Substitutions in a nanobody against YunG

The target was YunG from Bradyrhizobium: MSFDPDDVHRALCRAWSLATASQWTASNPAAGQCNVTSLLIHELFGGELLKTPLPAGEHFYNRIGGKRYDFTASQFDAPIDYLDLPASRADAERGATRDELAELRAAFGKRSSRSEG

The starting nanobody, numbered sequentially along the chain, was: QVQLQESGGGLVQPGGSLRLSCAASGFKFSDYAVSWVRQAPGEGREWVSTINADGSAIYYADSVEGRFTIARDNVKNTLYLLMDSLKSDDTAVYYCARGDDRGGGGIPAYWGQGTQVTVSS

Computed backbone of the complex, before any changes:
Amino acid sequence: MSFDPDDVHRALCRAWSLATASQWTASNPAAGQCNVTSLLIHELFGGELLKTPLPAGEHFYNRIGGKRYDFTASQFDAPIDYLDLPASRADAERGATRDELAELRAAFGKRSSRSEG
Amino acid sequence: QVQLQESGGGLVQPGGSLRLSCAASGFKFSDYAVSWVRQAPGEGREWVSTINADGSAIYYADSVEGRFTIARDNVKNTLYLLMDSLKSDDTAVYYCARGDDRGGGGIPAYWGQGTQVTVSS
Repeated sequence: MSFDPDDVHRALCRAWSLATASQWTASNPAAGQCNVTSLLIHELFGGELLKTPLPAGEHFYNRIGGKRYDFTASQFDAPIDYLDLPASRADAERGATRDELAELRAAFGKRSSRSEG
Repeated sequence: QVQLQESGGGLVQPGGSLRLSCAASGFKFSDYAVSWVRQAPGEGREWVSTINADGSAIYYADSVEGRFTIARDNVKNTLYLLMDSLKSDDTAVYYCARGDDRGGGGIPAYWGQGTQVTVSS
């Protein structure tokens, strides 16, 4: 599947749930989703994992094709400072359970079904 | 019942030092990133420092880098902040904080009651 950020973001918004992060609400569906989201995007599209520190801990996001993508940025009330620090998969996995990532993978797959020809 | 209890605050002169502690209970401390956040009277909360779960990554706000040291003891379930070269604008209530996510990120869910640090001549 090719990387289209708008299509990816739409599919993520529909896929996020309490099963993918416990902070999820209907009014803030991206809340708590940064670990599972950055891991899934890295699995599907490659690129780099990035991180920046916040009061709640490390915030994770992606660099793909040299460009930064924070698909969960809508969880924040105000702009954050992106330090674009390199992150490992192990870094991001510490804040995501296997079940949460598996749920997002399955839900995203349903929302991102193959293009109509 | 996640609990975070700060201690070690006090009155100190400019240039002085303090060591803050945060005792953690009710959760597996070694699974979580933890942070120090401070709040001066009449101000919003200001992030100070974050340490990840195993202590392998440490971050500081520009205003404290080089003067403050964050550390964790995952055997004693305790977070520390060693504060050196204190200035009057370090005066604040200092809180330890934890997010919902084990690695951090998102919105802080748990806070301690705070410990007062006052830097005054």

All structures and outcomes here were predicted by computer, and none was measured in an experiment.

Round 1 combined G99F, D100N and D101N in CDR3 and ranked far below the starting design, which served as the first template. In the template, binder Asp100 rested against target Gln23, while Gly99 and Asp101 only brushed target Ala56 and Gln23, respectively. The variant could not be placed reliably on the target, so there were no new contacts to compare.

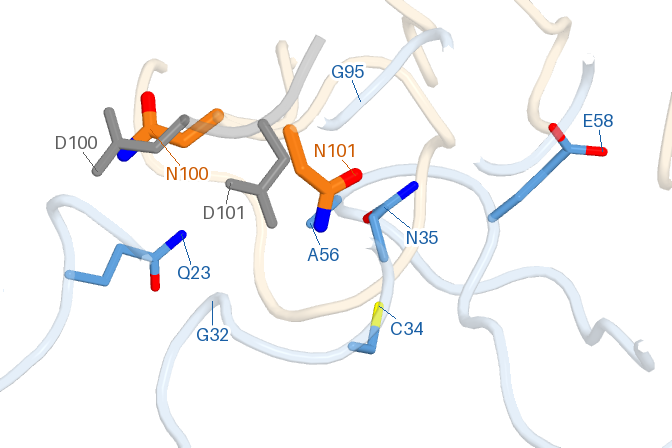
D100N and D101N laid onto the template's pose, with old side chains gray, new ones orange and target residues, including Gln23 and Ala56, blue. In every panel, a dashed line is a polar contact in that particular model; a bond that most other predictions lack is treated as absent in the text.

Round 2 paired A53W in CDR2 with D100N and scored above the template. Binder Ala53 had made no lasting contact, whereas Trp53 lay against target Arg94, plausibly because a broad aromatic ring suits an arginine side chain. Binder Asn100 added a hydrogen bond to target Gln23, and binder Ile107 settled against target Gln75. Neither substitution could be credited alone, and both entered the template.

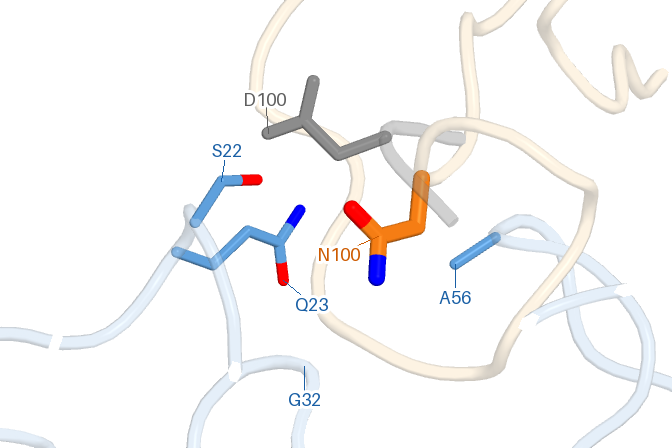
D100N beside target Ser22, Gln23, Gly32 and Ala56.

In round 3, T50E in CDR2 with G105P and G106E in CDR3 ranked much lower. Binder Thr50 had hydrogen-bonded to the backbone of target Leu54, and binder Gly105 had shared a backbone hydrogen bond with target Glu58. No dependable complex emerged. Proline restricts the backbone and lacks an amide hydrogen, and glutamates add bulk and charge, so any of the three could have interfered.

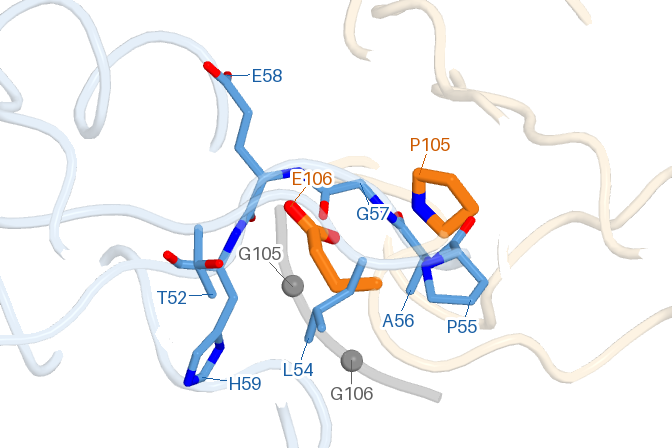
G105P and G106E overlaid on the template's pose near target Leu54, Ala56 and Glu58.

Round 4 made one CDR2 substitution, Y59L, which scored far below the template. Binder Tyr59 had hydrogen-bonded to target Lys51 and Glu58 and nestled against target Pro53, Glu58 and Leu85. Leucine has neither the hydroxyl nor the flat ring, which probably explained why the variant had no convincing placement.

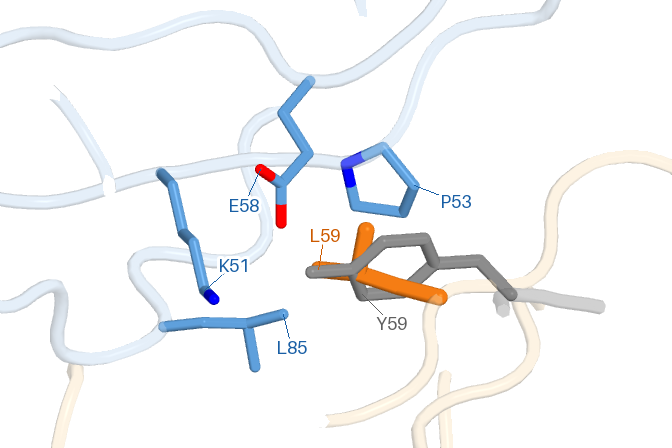
Y59L among target Lys51, Pro53, Glu58 and Leu85.

W53Y, Y59Q and G99I followed in round 5 and also ranked far lower. They altered the binder's contact with target Arg94, the tyrosine just discussed and the glycine near target Ala56. With the modelled complex uncertain, blame could not be divided, although round 4 suggested that losing Tyr59 might have been enough.

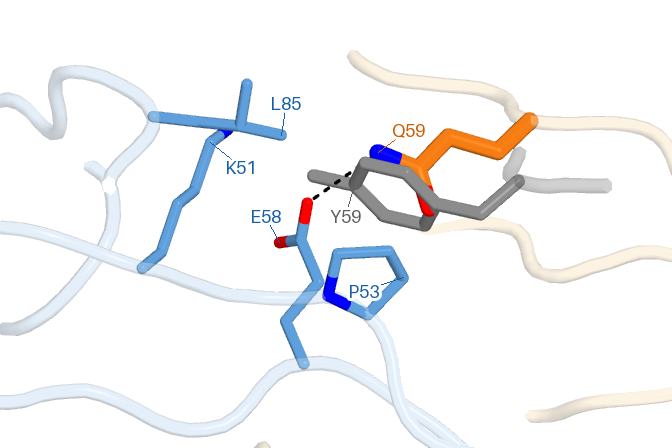
Y59Q with target Lys51, Pro53, Glu58 and Leu85.

Round 6 tried W53P with N100D, and the pair scored below the template. Proline did not maintain the tryptophan's contact with target Arg94. Binder Asp100 lost the hydrogen bond to target Gln23, and binder Ile107 came away from target Gln75, so the contacts gained in round 2 were undone.

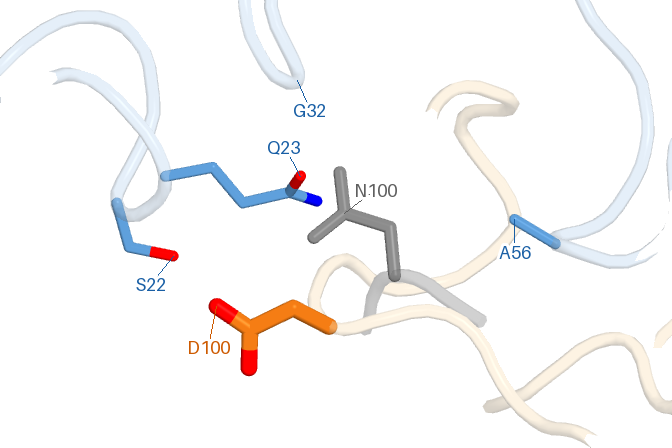
N100D near target Ser22, Gln23, Gly32 and Ala56.

In round 7, G99W alone ranked far below the template. Binder Gly99 had only grazed target Ala56, and the tryptophan variant gave no trustworthy pose. A residue with little contact can still matter: the CDR3 loop probably needed glycine's small size or backbone freedom here.

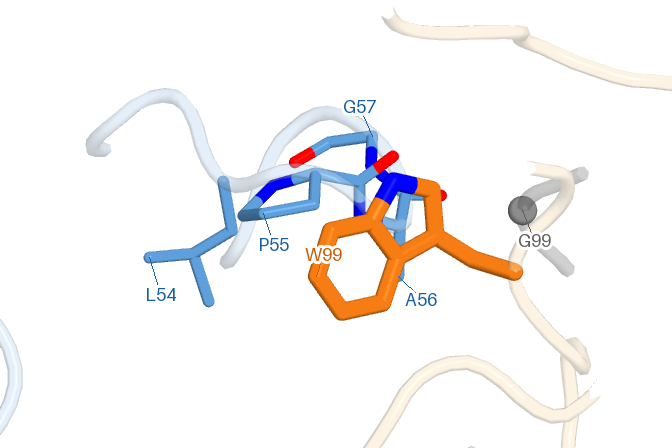
G99W laid onto the template's pose by target Leu54, Pro55, Ala56 and Gly57.

Round 8 brought together N52D in CDR2 and G99T and R102Y in CDR3, and ranked much lower. Binder Asn52 had no stable partner on the target, while binder Arg102 had leaned on target Gly95. The variant's position was unresolved. Replacing Gly99 was again a suspect, though it was not isolated.

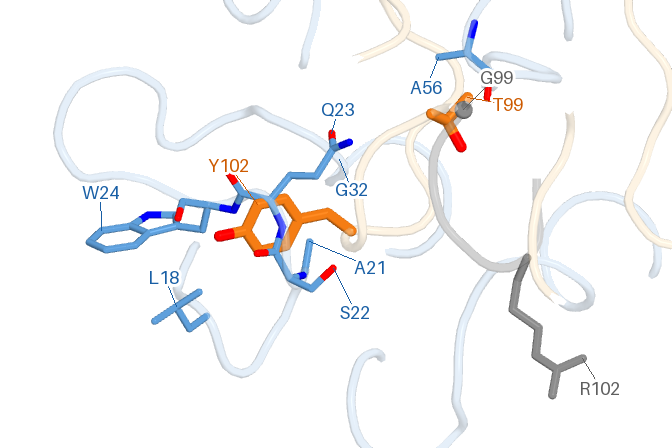
R102Y and G99T overlaid on the template's pose, with target residues including Gln23, Trp24 and Ala56.

Round 9 made one substitution in each of the three CDRs, A33F, A57S and R102K, and ranked higher. Binder Ala33 had scarcely reached target Ala56 and Gly57, but Phe33 lay against target Gly57 and Glu58, where glycine's lack of a side chain may have left room for a ring. Binder Lys102 kept the contact with target Gly95 and added a salt bridge to target Glu100. Binder Ser57, like the alanine, only skimmed target Glu58. Packing against target Gln23 and Gln75 loosened, but all three substitutions were carried forward.

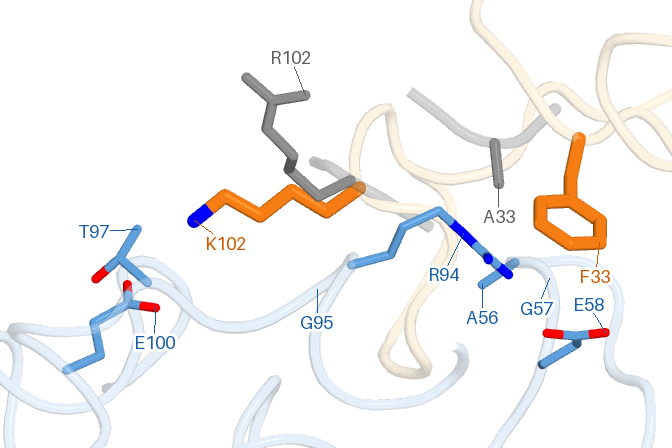
R102K and A33F with target Gly57, Glu58, Gly95 and Glu100.

F33A and D101K, in round 10, scored below the new template. Alanine gave up the ring's packing against target Gly57 and Glu58, while binder Lys101 made only a glancing contact with target Gln23, where the aspartate had had no steady partner. The missing ring was a plausible cause, but the two changes were not separated.

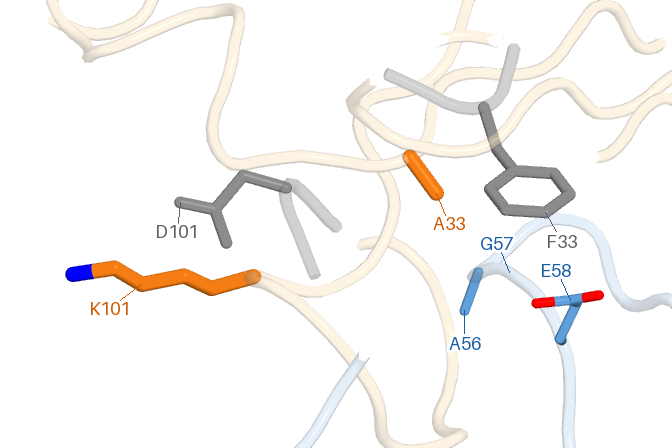
F33A and D101K with target Ala56, Gly57 and Glu58.

Round 11 combined W53D, K102Q and G104H and ranked far lower. Binder Asp53 lost the contact with target Arg94, despite its complementary charge, and neutral Gln102 lost the salt bridge to target Glu100. Binder His104 packed against target Gly95 and hydrogen-bonded to its backbone, where glycine had made only light contacts nearby, but this did not rescue the combination.

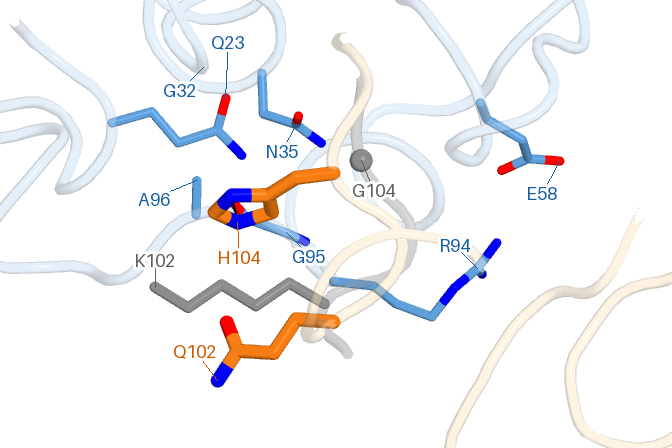
G104H and K102Q near target Asn35, Arg94 and Gly95.

In round 12, S35A in CDR1 and I107V in CDR3 scored far below the template. Binder Ser35 had rested on target Pro55 and hydrogen-bonded to its backbone. Alanine, lacking the hydroxyl, sat against target Ala56 instead, and the shorter Val107 lost the isoleucine's faint contacts. Binder framework residues Val37 and Trp47 also parted from target Pro55 and Pro53, respectively, suggesting that this target loop had shifted in its seat.

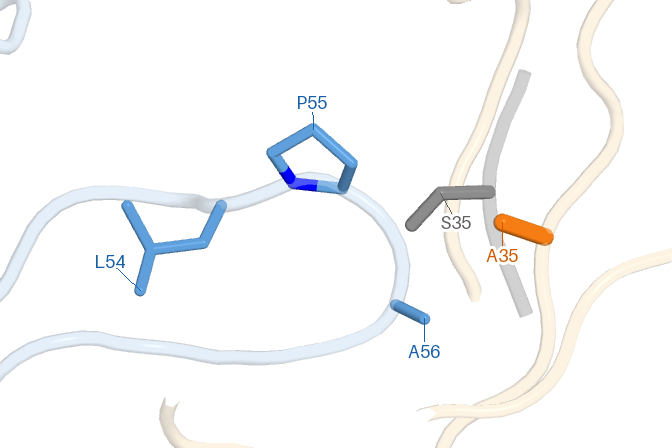
S35A beside target Leu54, Pro55 and Ala56.

Round 13 tested Y59N, G106K and P108A, which together ranked much lower. Binder Pro108 in CDR3 had packed against target Pro55 and Ala56, and binder Gly106 had lightly touched several target residues. No reliable arrangement was found for the variant. As in round 5, losing the ring and hydrogen bonds of Tyr59 could have sufficed.

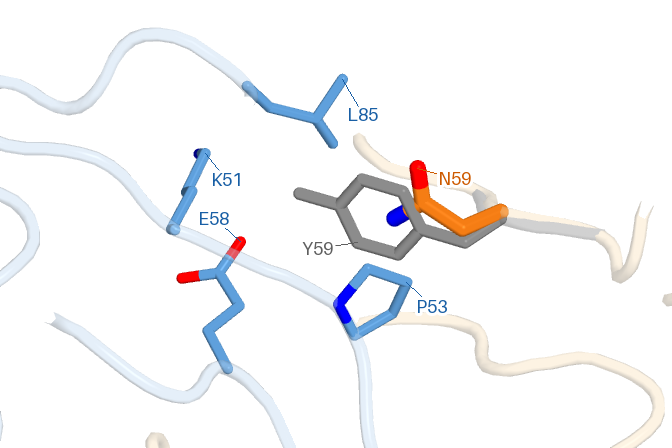
Y59N laid onto the template's pose among target Lys51, Pro53, Glu58 and Leu85.

Round 14 made N100D by itself, and it ranked lower. Both residues formed the same backbone hydrogen bond with target Ala56. Elsewhere, binder Lys102 left target Gly95, and binder Gly103 lost a backbone hydrogen bond with target Glu58, although those changes did not establish a cause.

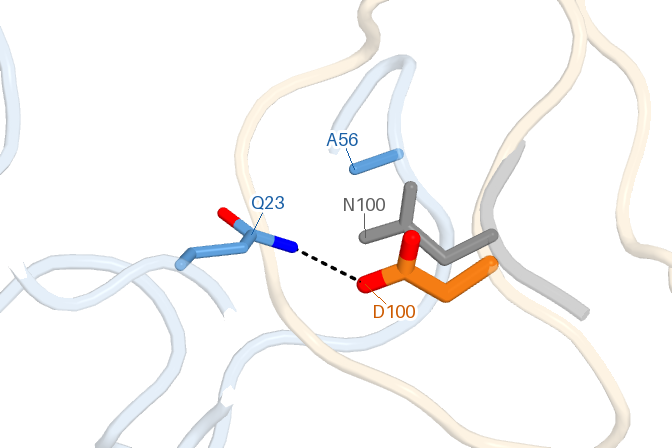
N100D with target Gln23 and Ala56.

S57A, in round 15, scored about level with the template, which was kept. Either side chain only brushed target Glu58, so the hydroxyl seemed dispensable. The same Lys102 and Gly103 contacts disappeared as in round 14, making them a poor explanation for that earlier drop.

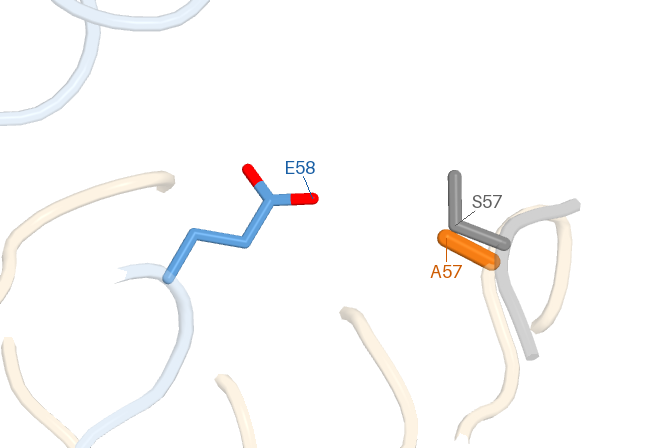
S57A next to target Glu58.

Round 16 combined S57A, D101K and P108A and scored above the template. The substituted positions explained little: binder Ala57 still grazed target Glu58, Lys101 had no steady partner, and Ala108 sat against target Pro55 and Ala56 as proline had. Elsewhere, binder Trp47 reached target Leu54, and the backbones of binder Gly103 and Gly105 hydrogen-bonded to target Asn35, while the two contacts lost in round 15 vanished again. CDR3 may have settled differently. This variant became the template.

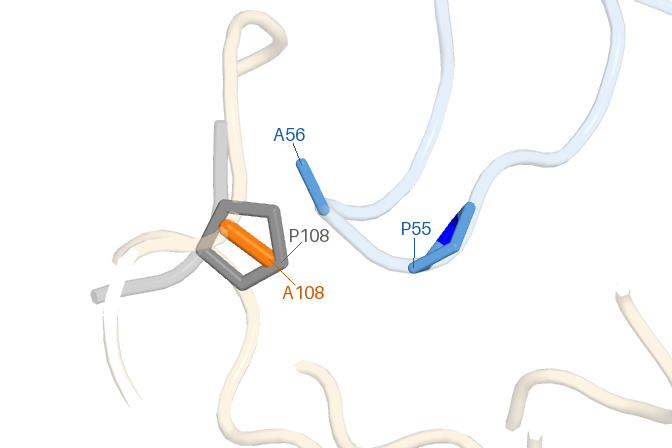
P108A against target Pro55 and Ala56.

Round 17 repeated N100D, and this time it ranked higher and was carried forward. Binder Asp100 kept a hydrogen bond to target Gln23 and packed against it, giving up the backbone bond with target Ala56. Binder Lys101 now hydrogen-bonded to target Asn35, taking over from Gly103 and Gly105, and to the backbone of target Gly32. Binder Thr50 also met target Gly57. In round 14 the neighbor at 101 had been another aspartate, so a lysine there may have made the negative charge more welcome, though Ala108 could also have contributed.

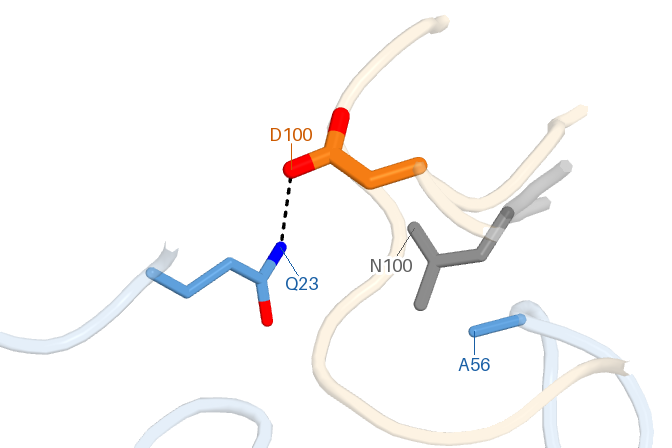
N100D alongside target Gln23 and Ala56.

In round 18, D100Q scored far below the template. The longer, neutral glutamine left target Gln23 for target Ala56, Gly57 and the backbone of Glu58, and binder Lys101 lost its bonds to target Gly32 and Asn35. New hydrogen bonds to target Lys51 and Arg94 appeared elsewhere but apparently did not make up for the rearranged loop.

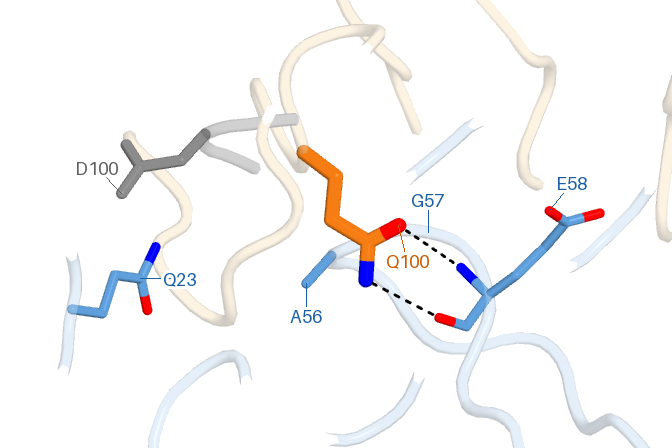
D100Q with target Gln23, Ala56, Gly57 and Glu58.

Round 19 introduced G104H alone and ranked lower. Binder Gly104 had touched the target only lightly, whereas histidine pressed against target Gly32 and hydrogen-bonded to its backbone. Binder Gly103 and Gly105 regained their bonds to target Asn35, but Lys101 lost its bonds to target Gly32, Asn35 and Gly95. The histidine seemed to have displaced a more useful neighbor.

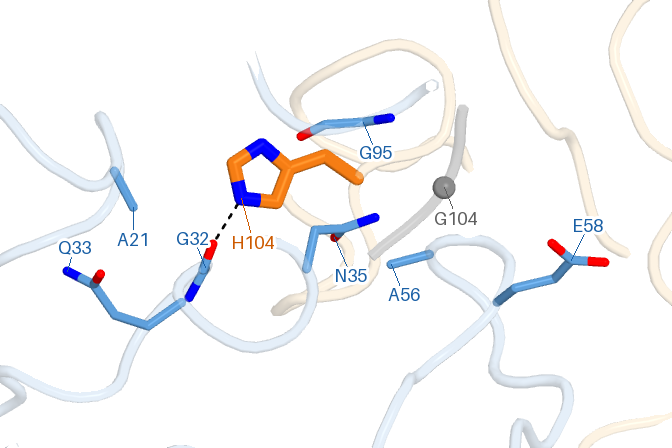
G104H near target Gly32, Asn35 and Gly95.

The best design overall was the round 17 variant, which differed from the start by A33F, A53W, D101K, R102K and P108A. It ranked far above the start and had a confidently predicted interface. Its sequence was: QVQLQESGGGLVQPGGSLRLSCAASGFKFSDYFVSWVRQAPGEGREWVSTINWDGSAIYYADSVEGRFTIARDNVKNTLYLLMDSLKSDDTAVYYCARGDKKGGGGIAAYWGQGTQVTVSS

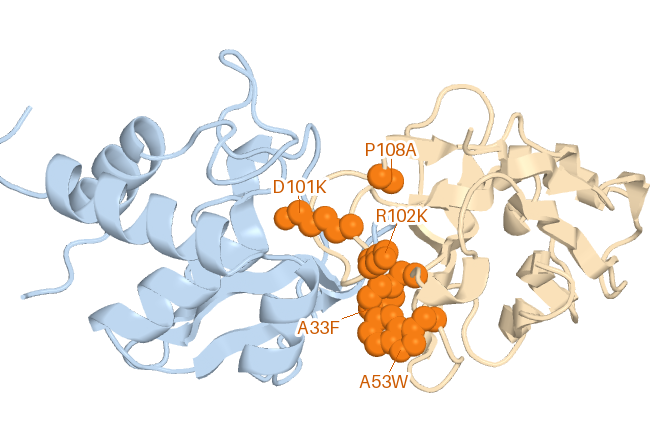
The whole final complex, with the target pale blue, the binder pale orange and side chains that differ from the start as orange spheres.

The predictions favored a binder that cradled the target stretch from Pro53 to Glu58. On the binder, Val37, Trp47, Ala108 and Trp111 gave target Pro55 a hydrophobic seat, and the small hydroxyl residues Ser35 and Thr50 bonded to the target backbone. Aromatic side chains featured at three further binder positions: Tyr59 at target Pro53, Glu58 and Leu85, Phe33 at target Gly57 and Glu58, and Trp53 at target Arg94. Of these, only Tyr59 was tested alone. In CDR3, the favored combination had Asp100 at target Gln23, Lys101 reaching target Gly32, Asn35 and Gly95, Gly105 pairing with the backbone of target Glu58, and Ile107 against target Gln75.

The predictions disfavored bulk at binder Gly99 or Gly104, replacement of Tyr59, and glutamine at 100. Combinations that removed the Ser35 hydroxyl or replaced Gly105 or Gly106 also ranked much lower. Aspartate at 100 scored above asparagine only in the template carrying Lys101 and Ala108, so that position was best judged together with the rest of its loop.